# Reading a Nanobody Interface on a Leucine-Rich Repeat Protein

The target is a leucine-rich repeat domain-containing protein from Proteus terrae, possibly one domain of a longer chain. The binder is a nanobody of 113 residues. Everything said here about structure and binding is computed, not measured at a bench.

Target sequence: MLHQHSTSKSKSKSKSELNLDSADHKEIDSFITSPSLYTVISAYNNQLAHIPIEIEKLTQLQMLDLGHNKINHIIDEIGKLKELQFIYLSDNNLG

Starting nanobody: EVQLVESGGGVVQPGGSLRLSCVASRIDLSLSSMAWYRQTPGNQRDWLATINPGGVTIYADSVKGRFTVSRDNAKNTVYLQMNSLRPEDTALYYCRDFLYDYWGQGTLVTVSS

## The site and the starting contacts

Leucine-rich repeats stack short strands side by side, and much of this site lies on such strands: the target's Glu17, Asn19, Val40, Met63, Asp65, Phe86 and Tyr88. Loop residues, including Tyr44, His68, Ser90 and Asp91, complete it. The surface is therefore mixed, with greasy and aromatic side chains beside acidic and polar ones.

In the starting model, the binder's CDR2 residues Thr50, Asn52, Val56 and Ile58 rest on Phe86, and Thr50 and Ile58 also reach Met63. In CDR3, Arg96 pairs with Asp65, Phe98 meets Met63 and Tyr88, and Asp101 meets His68. Framework residues add contacts around the edge. This design is the first baseline, and each mutant is compared with the best design so far.

## CDR2 and CDR3, beside Phe86, His68 and Tyr88

The first mutant pairs Thr57Leu in CDR2 with Asp101Gln in CDR3. Thr57 only grazes the target's Phe86, while Asp101 hydrogen-bonds to His68 and lies against it. The pair's expected consequence for complex formation is a large loss, so the baseline stays. The model no longer places the binder reliably, leaving no new contacts to read. Glutamine is longer than aspartate and uncharged, which may disturb the His68 contact, but the two mutations cannot be separated.

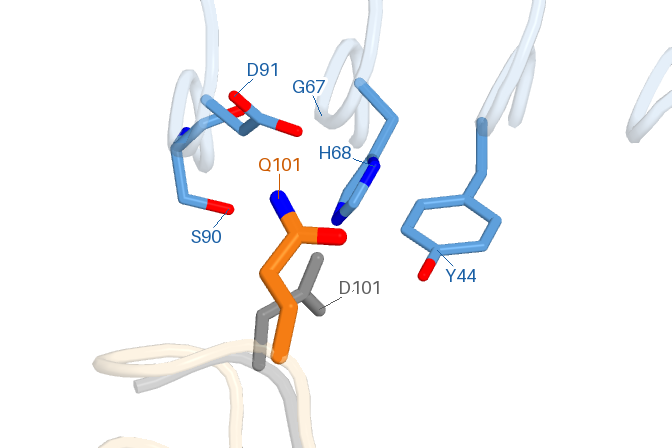
Asp101Gln laid onto the earlier design's pose, with the old side chain gray, the new one orange, and the target's Tyr44, Gly67, His68, Ser90 and Asp91 blue. In every panel, a dashed line is a polar contact in that particular model; some don't hold up in repeat predictions, and the text doesn't count them.

The next mutant carries Thr57Val and Phe98Ile. Thr57 is again the light contact with Phe86, and Phe98 is the CDR3 ring resting on the target's Met63 and Tyr88. Together they are predicted to leave the binder's hold on the target far looser than the baseline's, which is kept. Once more no dependable placement emerges. Isoleucine is greasy but has no aromatic ring, a possible cost beside Tyr88, though Thr57Val may share the blame.

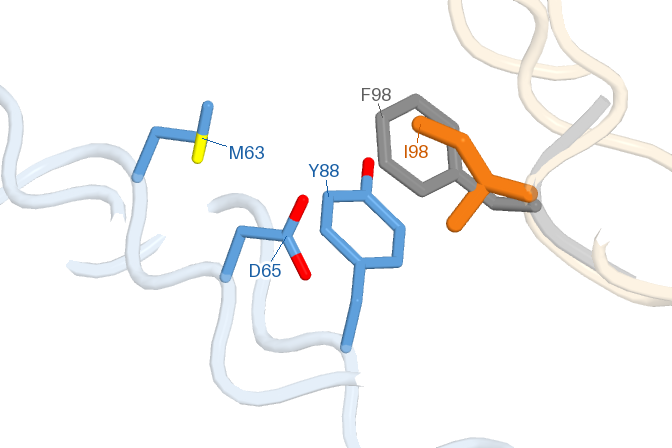
Phe98Ile in CDR3, drawn with the target's Met63, Asp65 and Tyr88.

## CDR1 at Tyr88, CDR3 at Asp65

Ser33Asp is a single mutation in CDR1. Ser33 hydrogen-bonds to the target's Tyr88 and lies against it. Should the binder carry Ser33Asp, its affinity for the target is predicted to rise, and this mutant becomes the new baseline. Asp33 keeps both contacts with Tyr88, while Thr50 and Phe98 let go of Met63 and Asn52 lets go of Phe86. A contact count would not foresee the gain; a charged partner may simply make a stronger hydrogen bond to Tyr88.

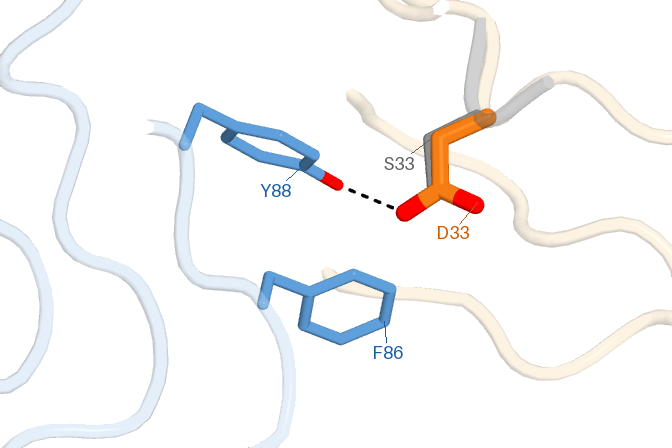
Ser33Asp in CDR1, drawn with the target's Phe86 and Tyr88.

Arg96Phe changes the CDR3 residue that forms a salt bridge with the target's Asp65 and lies along Tyr44. It is predicted to make a much looser binder than the baseline, which stands. Phe96 has only slight contact with Tyr44, the pose shifts, and the binder's Trp103 loses its hydrogen bond to Tyr44. Phenylalanine has no charge to offer Asp65, which probably explains much of the drop.

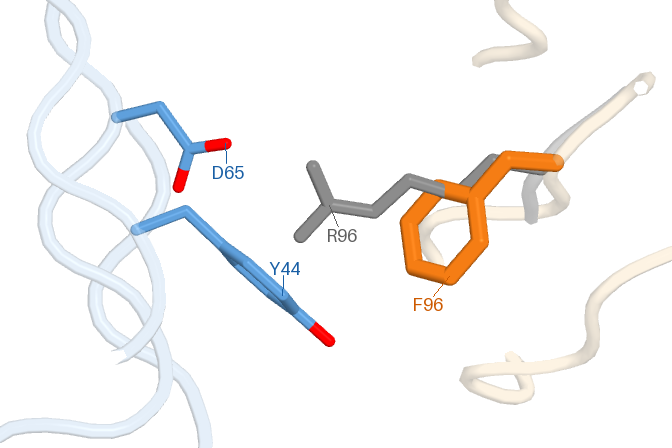
Arg96Phe in CDR3, drawn with the target's Tyr44 and Asp65.

## Positions 58, 98 and 101

Ile58Val comes together with Asp101Tyr. Ile58 sits in CDR2 against the target's Gln62, Met63 and Phe86; Asp101 still bonds to His68 and touches it. Relative to the baseline, the pair is predicted to bind much worse, and it is not carried forward. The modelled complex has no trustworthy arrangement. Valine is smaller than isoleucine and tyrosine far bulkier than aspartate, so either change could upset the fit.

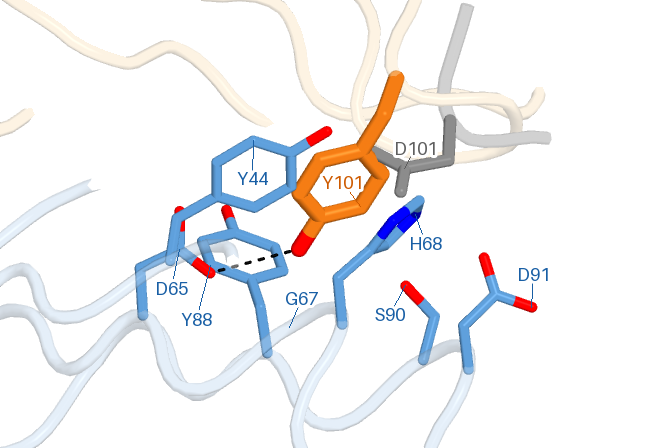
Asp101Tyr in CDR3, drawn with the target's Tyr44, Asp65, Gly67, His68, Tyr88, Ser90 and Asp91.

Phe98His returns to the CDR3 ring, which in the present baseline rests on Tyr88 alone. Its predicted consequence for complex formation is no real difference, and the baseline remains. His98 lies against Tyr88 just as Phe98 does. Histidine is also aromatic, which may be why the swap is tolerated.

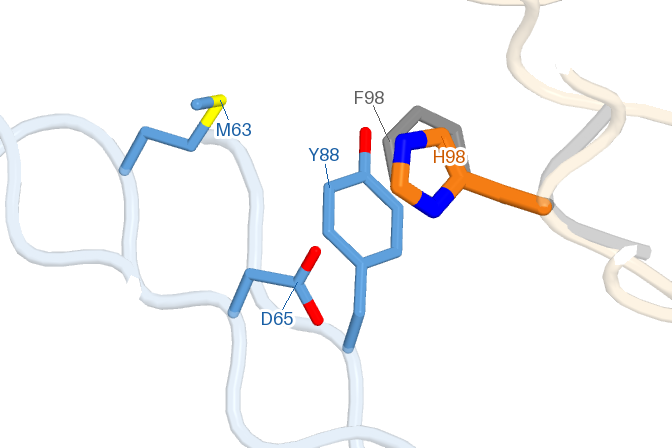
Phe98His in CDR3, drawn with the target's Met63, Asp65 and Tyr88.

Pro53Thr and Ile58Leu arrive together in CDR2. Pro53 has no steady contact with the target, whereas Ile58 touches Gln62, Met63 and Phe86. The pair is predicted to leave the hold on the target tighter than before, and becomes the new baseline. Leu58 keeps the same three neighbors, Thr53 still touches nothing steadily, and Asn52 regains Phe86. Leucine matches isoleucine in size and greasiness, so that contact is easily kept, but what produces the gain, and which mutation brings it, is unclear.

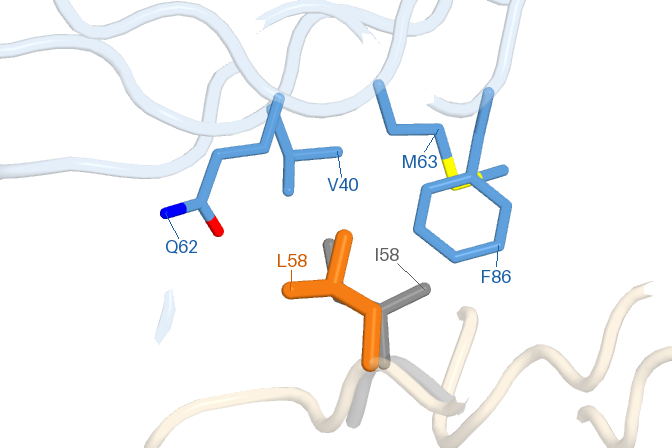
Ile58Leu in CDR2, drawn with the target's Val40, Gln62, Met63 and Phe86.

## The far end of CDR3

Asp101Glu lengthens an acidic side chain that now hydrogen-bonds to the target's His68 and Ser90 and lies against His68. Should the binder carry Asp101Glu, its affinity for the target is expected to hold steady; the baseline is unchanged. Glu101 touches both residues but keeps only the bond to Ser90, and the binder's Asp61 gains contact with Glu17. The same charge on a slightly longer arm seems to serve about equally well.

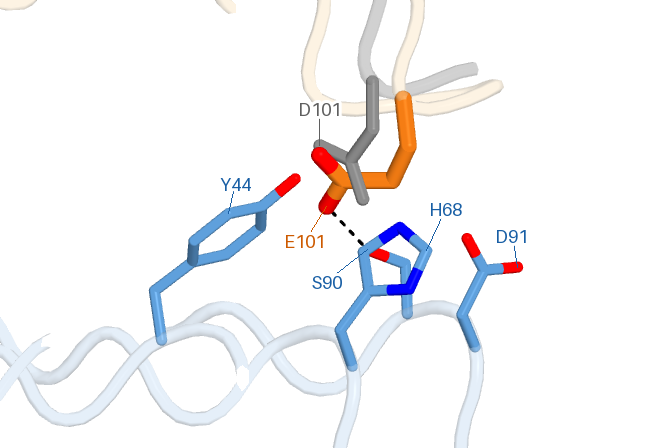
Asp101Glu in CDR3, drawn with the target's Tyr44, His68, Ser90 and Asp91.

Leu99Asn alters a CDR3 residue with no steady target contact. By prediction, it makes the binder neither tighter nor looser than the baseline, which stays. Asn99 merely brushes Ser90. With so little contact before or after, a small effect is unsurprising.

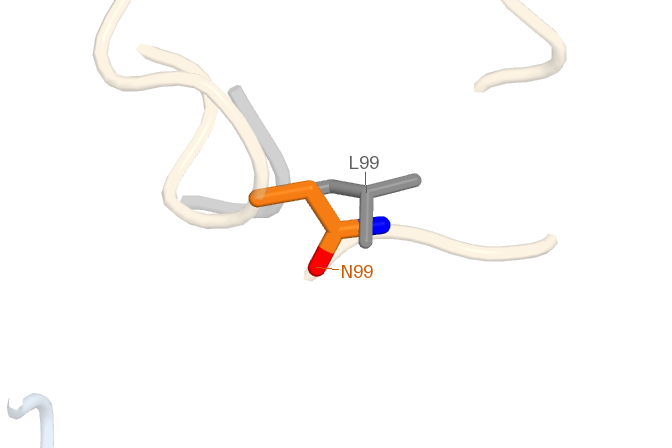
Leu99Asn in CDR3, at a spot where no target residue is close enough to be drawn.

## Position 58 against Met63 and Phe86

Leu58Pro is combined with Phe98Leu. Leu58 covers the target's Gln62, Met63 and Phe86, and Phe98 lies against Tyr88. Relative to the baseline, this pair is expected to bind much worse, and it is dropped. The model cannot settle on how the two proteins meet. Proline is rigid and leucine lacks Phe98's ring, so both are suspects and neither is proven.

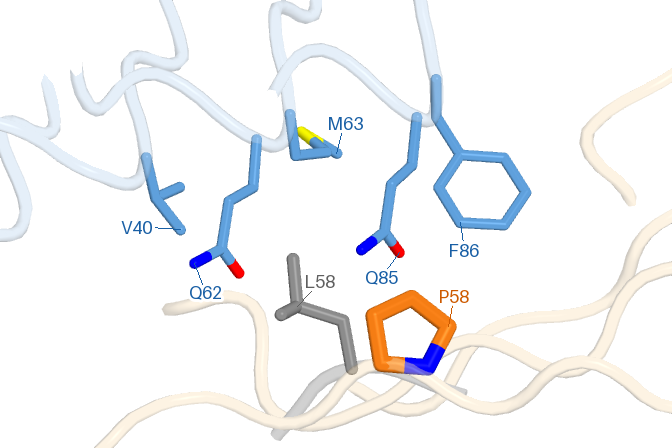
Leu58Pro in CDR2, drawn with the target's Val40, Gln62, Met63, Gln85 and Phe86.

Leu58Phe tests the same CDR2 position alone, starting from the same three contacts. Its predicted consequence for complex formation is a loss, and the baseline holds. Phe58 actually adds Val40 to its neighbors. Elsewhere Asp46 touches Lys13 and bonds to Asn19, and Trp47 makes a backbone hydrogen bond to Lys13, while Val56 loses Phe86. More contacts do not mean a better prediction here; the ring may be too bulky for this spot.

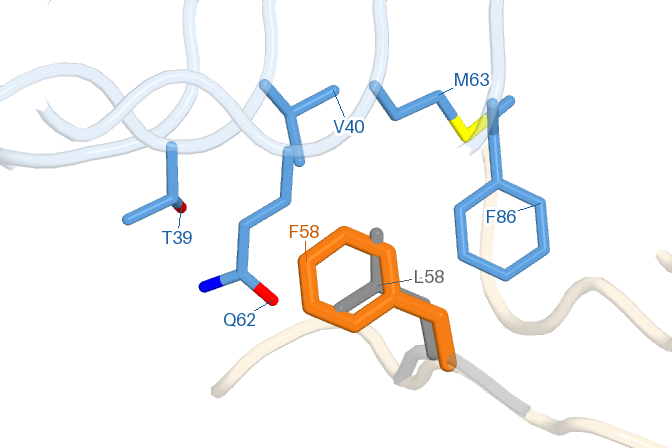
Leu58Phe in CDR2, drawn with the target's Thr39, Val40, Gln62, Met63 and Phe86.

Leu58Gln joins Arg96Asp. Leu58 has its usual greasy contacts, and Arg96 its salt bridge to the target's Asp65 and its contact with Tyr44. The pair is predicted to leave the binder's hold far looser than the baseline's, which is retained. No reliable pose survives. Asp96 would set a negative charge toward the negative Asp65, a likely source of repulsion, though polar Gln58 may also contribute.

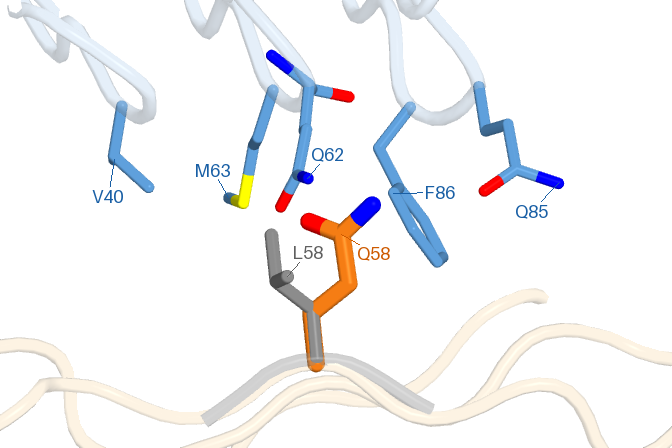
Leu58Gln laid onto the earlier design's pose, drawn with the target's Val40, Gln62, Met63, Gln85 and Phe86.

## Asn52, then CDR1 with position 101

Asn52Asp places a charge in CDR2 where Asn52 lies against the target's Phe86. Should the binder carry Asn52Asp, its affinity for the target is predicted to fall, so the baseline stays. Asp52 still touches Phe86, but Val56 no longer does, and Asp61 gains contact with Glu17. A full negative charge is probably less at ease than a neutral amide beside a greasy ring.

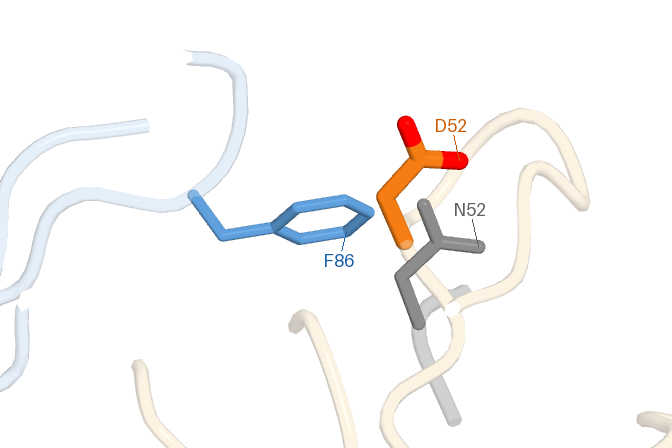
Asn52Asp in CDR2, drawn with the target's Phe86.

Ser32Leu in CDR1 comes with Asp101Asn in CDR3. Ser32 has no steady target contact; Asp101 bonds to His68 and Ser90 and lies against His68. Together they are predicted to make a tighter binder than the baseline, and the pair takes its place. Leu32 still makes no steady contact. Asn101 leaves His68, rests on Tyr44, and hydrogen-bonds to Ser90 and Asp91. Asp46 also bonds to Asn19, Asp61 touches Glu17, and Phe98 reaches Asp65. Losing a negative charge near Asp91 may help, but Ser32Leu is not ruled out as a contributor.

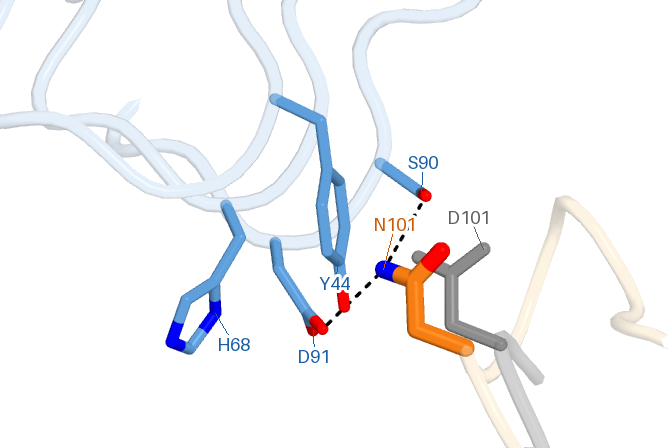
Asp101Asn in CDR3, drawn with the target's Tyr44, His68, Ser90 and Asp91.

## CDR3 from Arg96 to Asn101

Arg96Lys is paired with Asn101Tyr. Arg96 bridges to the target's Asp65 and lies along Tyr44; Asn101 also rests on Tyr44 and bonds to Ser90 and Asp91. Relative to the baseline, the pair is predicted to bind less well, and it is set aside. Lys96 keeps the salt bridge but loses Tyr44. Tyr101 touches Tyr44, Asp65, Gly67 and His68 and bonds to Asp65, giving up Ser90 and Asp91. Trp47 gains Glu17 and Thr50 gains Met63, while Asp46 loses its bond to Asn19 and Asp61 its contact with Glu17. The lost polar bonds may outweigh the added ones, but the two mutations remain entangled.

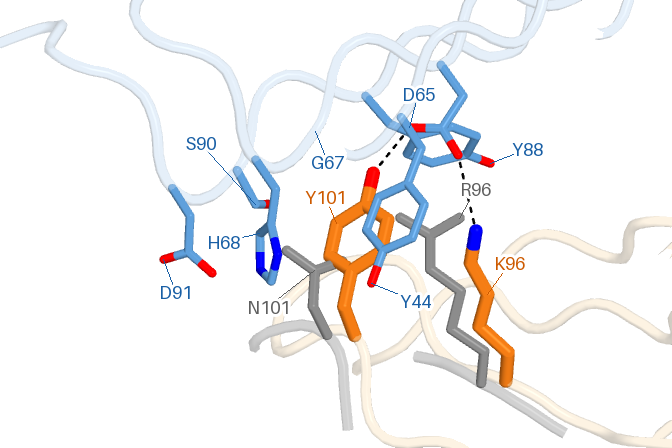
Arg96Lys and Asn101Tyr in CDR3, drawn with the target's Tyr44, Asp65, Gly67, His68, Tyr88, Ser90 and Asp91.

Phe98Trp enlarges the CDR3 ring, which now touches the target's Met63, Asp65 and Tyr88, with a backbone hydrogen bond to Ser90. Its predicted consequence for complex formation is a large loss, and the baseline is kept. Trp98 shows exactly the same contacts, so they do not explain the result. Tryptophan's greater bulk may strain the fit.

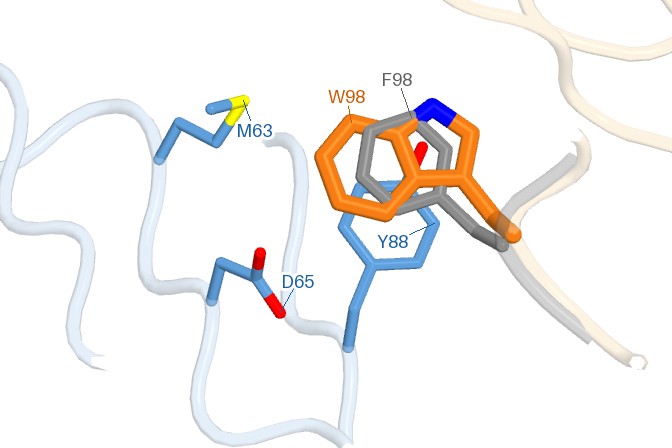
Phe98Trp in CDR3, drawn with the target's Met63, Asp65 and Tyr88.

Phe98Val and Leu99Ile change neighboring residues. Phe98 has the contacts just described, and Leu99 makes its own backbone hydrogen bond to Ser90. The pair is predicted to leave the hold on the target much looser than the baseline's, which remains. Both backbone bonds persist, but Val98 touches only Tyr88. The pose shifts, Asp46 loses Asn19, and Val56 loses Phe86. Valine is too small to replace the ring's broad contact, a likely part of the trouble.

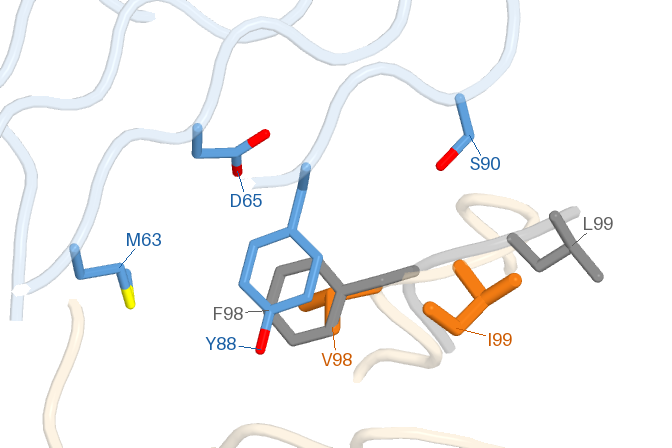
Phe98Val and Leu99Ile in CDR3, drawn with the target's Met63, Asp65, Tyr88 and Ser90.

## Asn52 and Tyr59 in CDR2

Asn52Val is joined by Tyr59Asn. Asn52 lies against the target's Phe86, and Tyr59 makes only slight contact with Glu17. Should the binder carry both, its affinity for the target is predicted to fall sharply, and the baseline is not replaced. The modelled interface loses any dependable form. Valine gives up asparagine's polarity and tyrosine's ring is lost as well, but nothing shows which matters more.

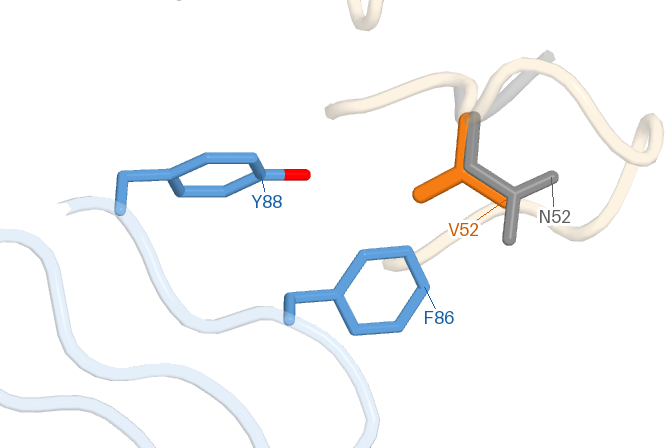
Asn52Val laid onto the earlier design's pose, drawn with the target's Phe86 and Tyr88.

## The design that comes out on top

The best design overall is the one carrying Ser32Leu, Ser33Asp, Pro53Thr, Ile58Leu and Asp101Asn. It is predicted to bind far better than the starting nanobody, through a confidently modelled interface.

Final nanobody: EVQLVESGGGVVQPGGSLRLSCVASRIDLSLLDMAWYRQTPGNQRDWLATINTGGVTLYADSVKGRFTVSRDNAKNTVYLQMNSLRPEDTALYYCRDFLYNYWGQGTLVTVSS

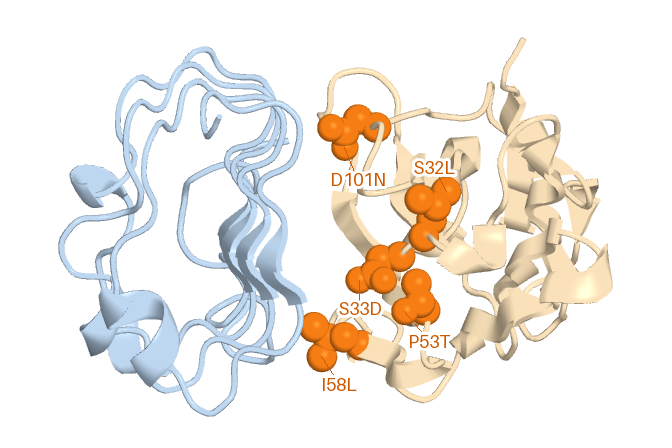
The whole final complex, with the target pale blue, the binder pale orange, and the side chains that differ from the start shown as orange spheres.

## What this target wants from a binder

The predictions favor a positive charge at position 96, facing the target's Asp65. Arginine serves well; phenylalanine alone costs a great deal. Lysine keeps the salt bridge, but was tried only in a weaker pair.

Position 98 favors a mid-sized aromatic ring against Tyr88. Phenylalanine and histidine rank alike, and tryptophan does far worse. Isoleucine, leucine and valine all appear in failing pairs, so the case against them is strong but not isolated.

Position 58 favors a mid-sized greasy side chain over Met63 and Phe86. Isoleucine and leucine both work in the model, while phenylalanine is worse on its own. Valine, proline and glutamine are doubtful, each having failed alongside another change.

At position 33, aspartate is favored over serine beside Tyr88. At 52, neutral asparagine is favored over aspartate next to Phe86. At 101, a compact polar residue reaching Ser90 looks best: aspartate and glutamate are equivalent, and asparagine belongs to an improved pair.

The wider lesson is to match charge and size before chasing extra contacts. Phe58 gains neighbors and Trp98 keeps all of its own, yet both are predicted to weaken binding.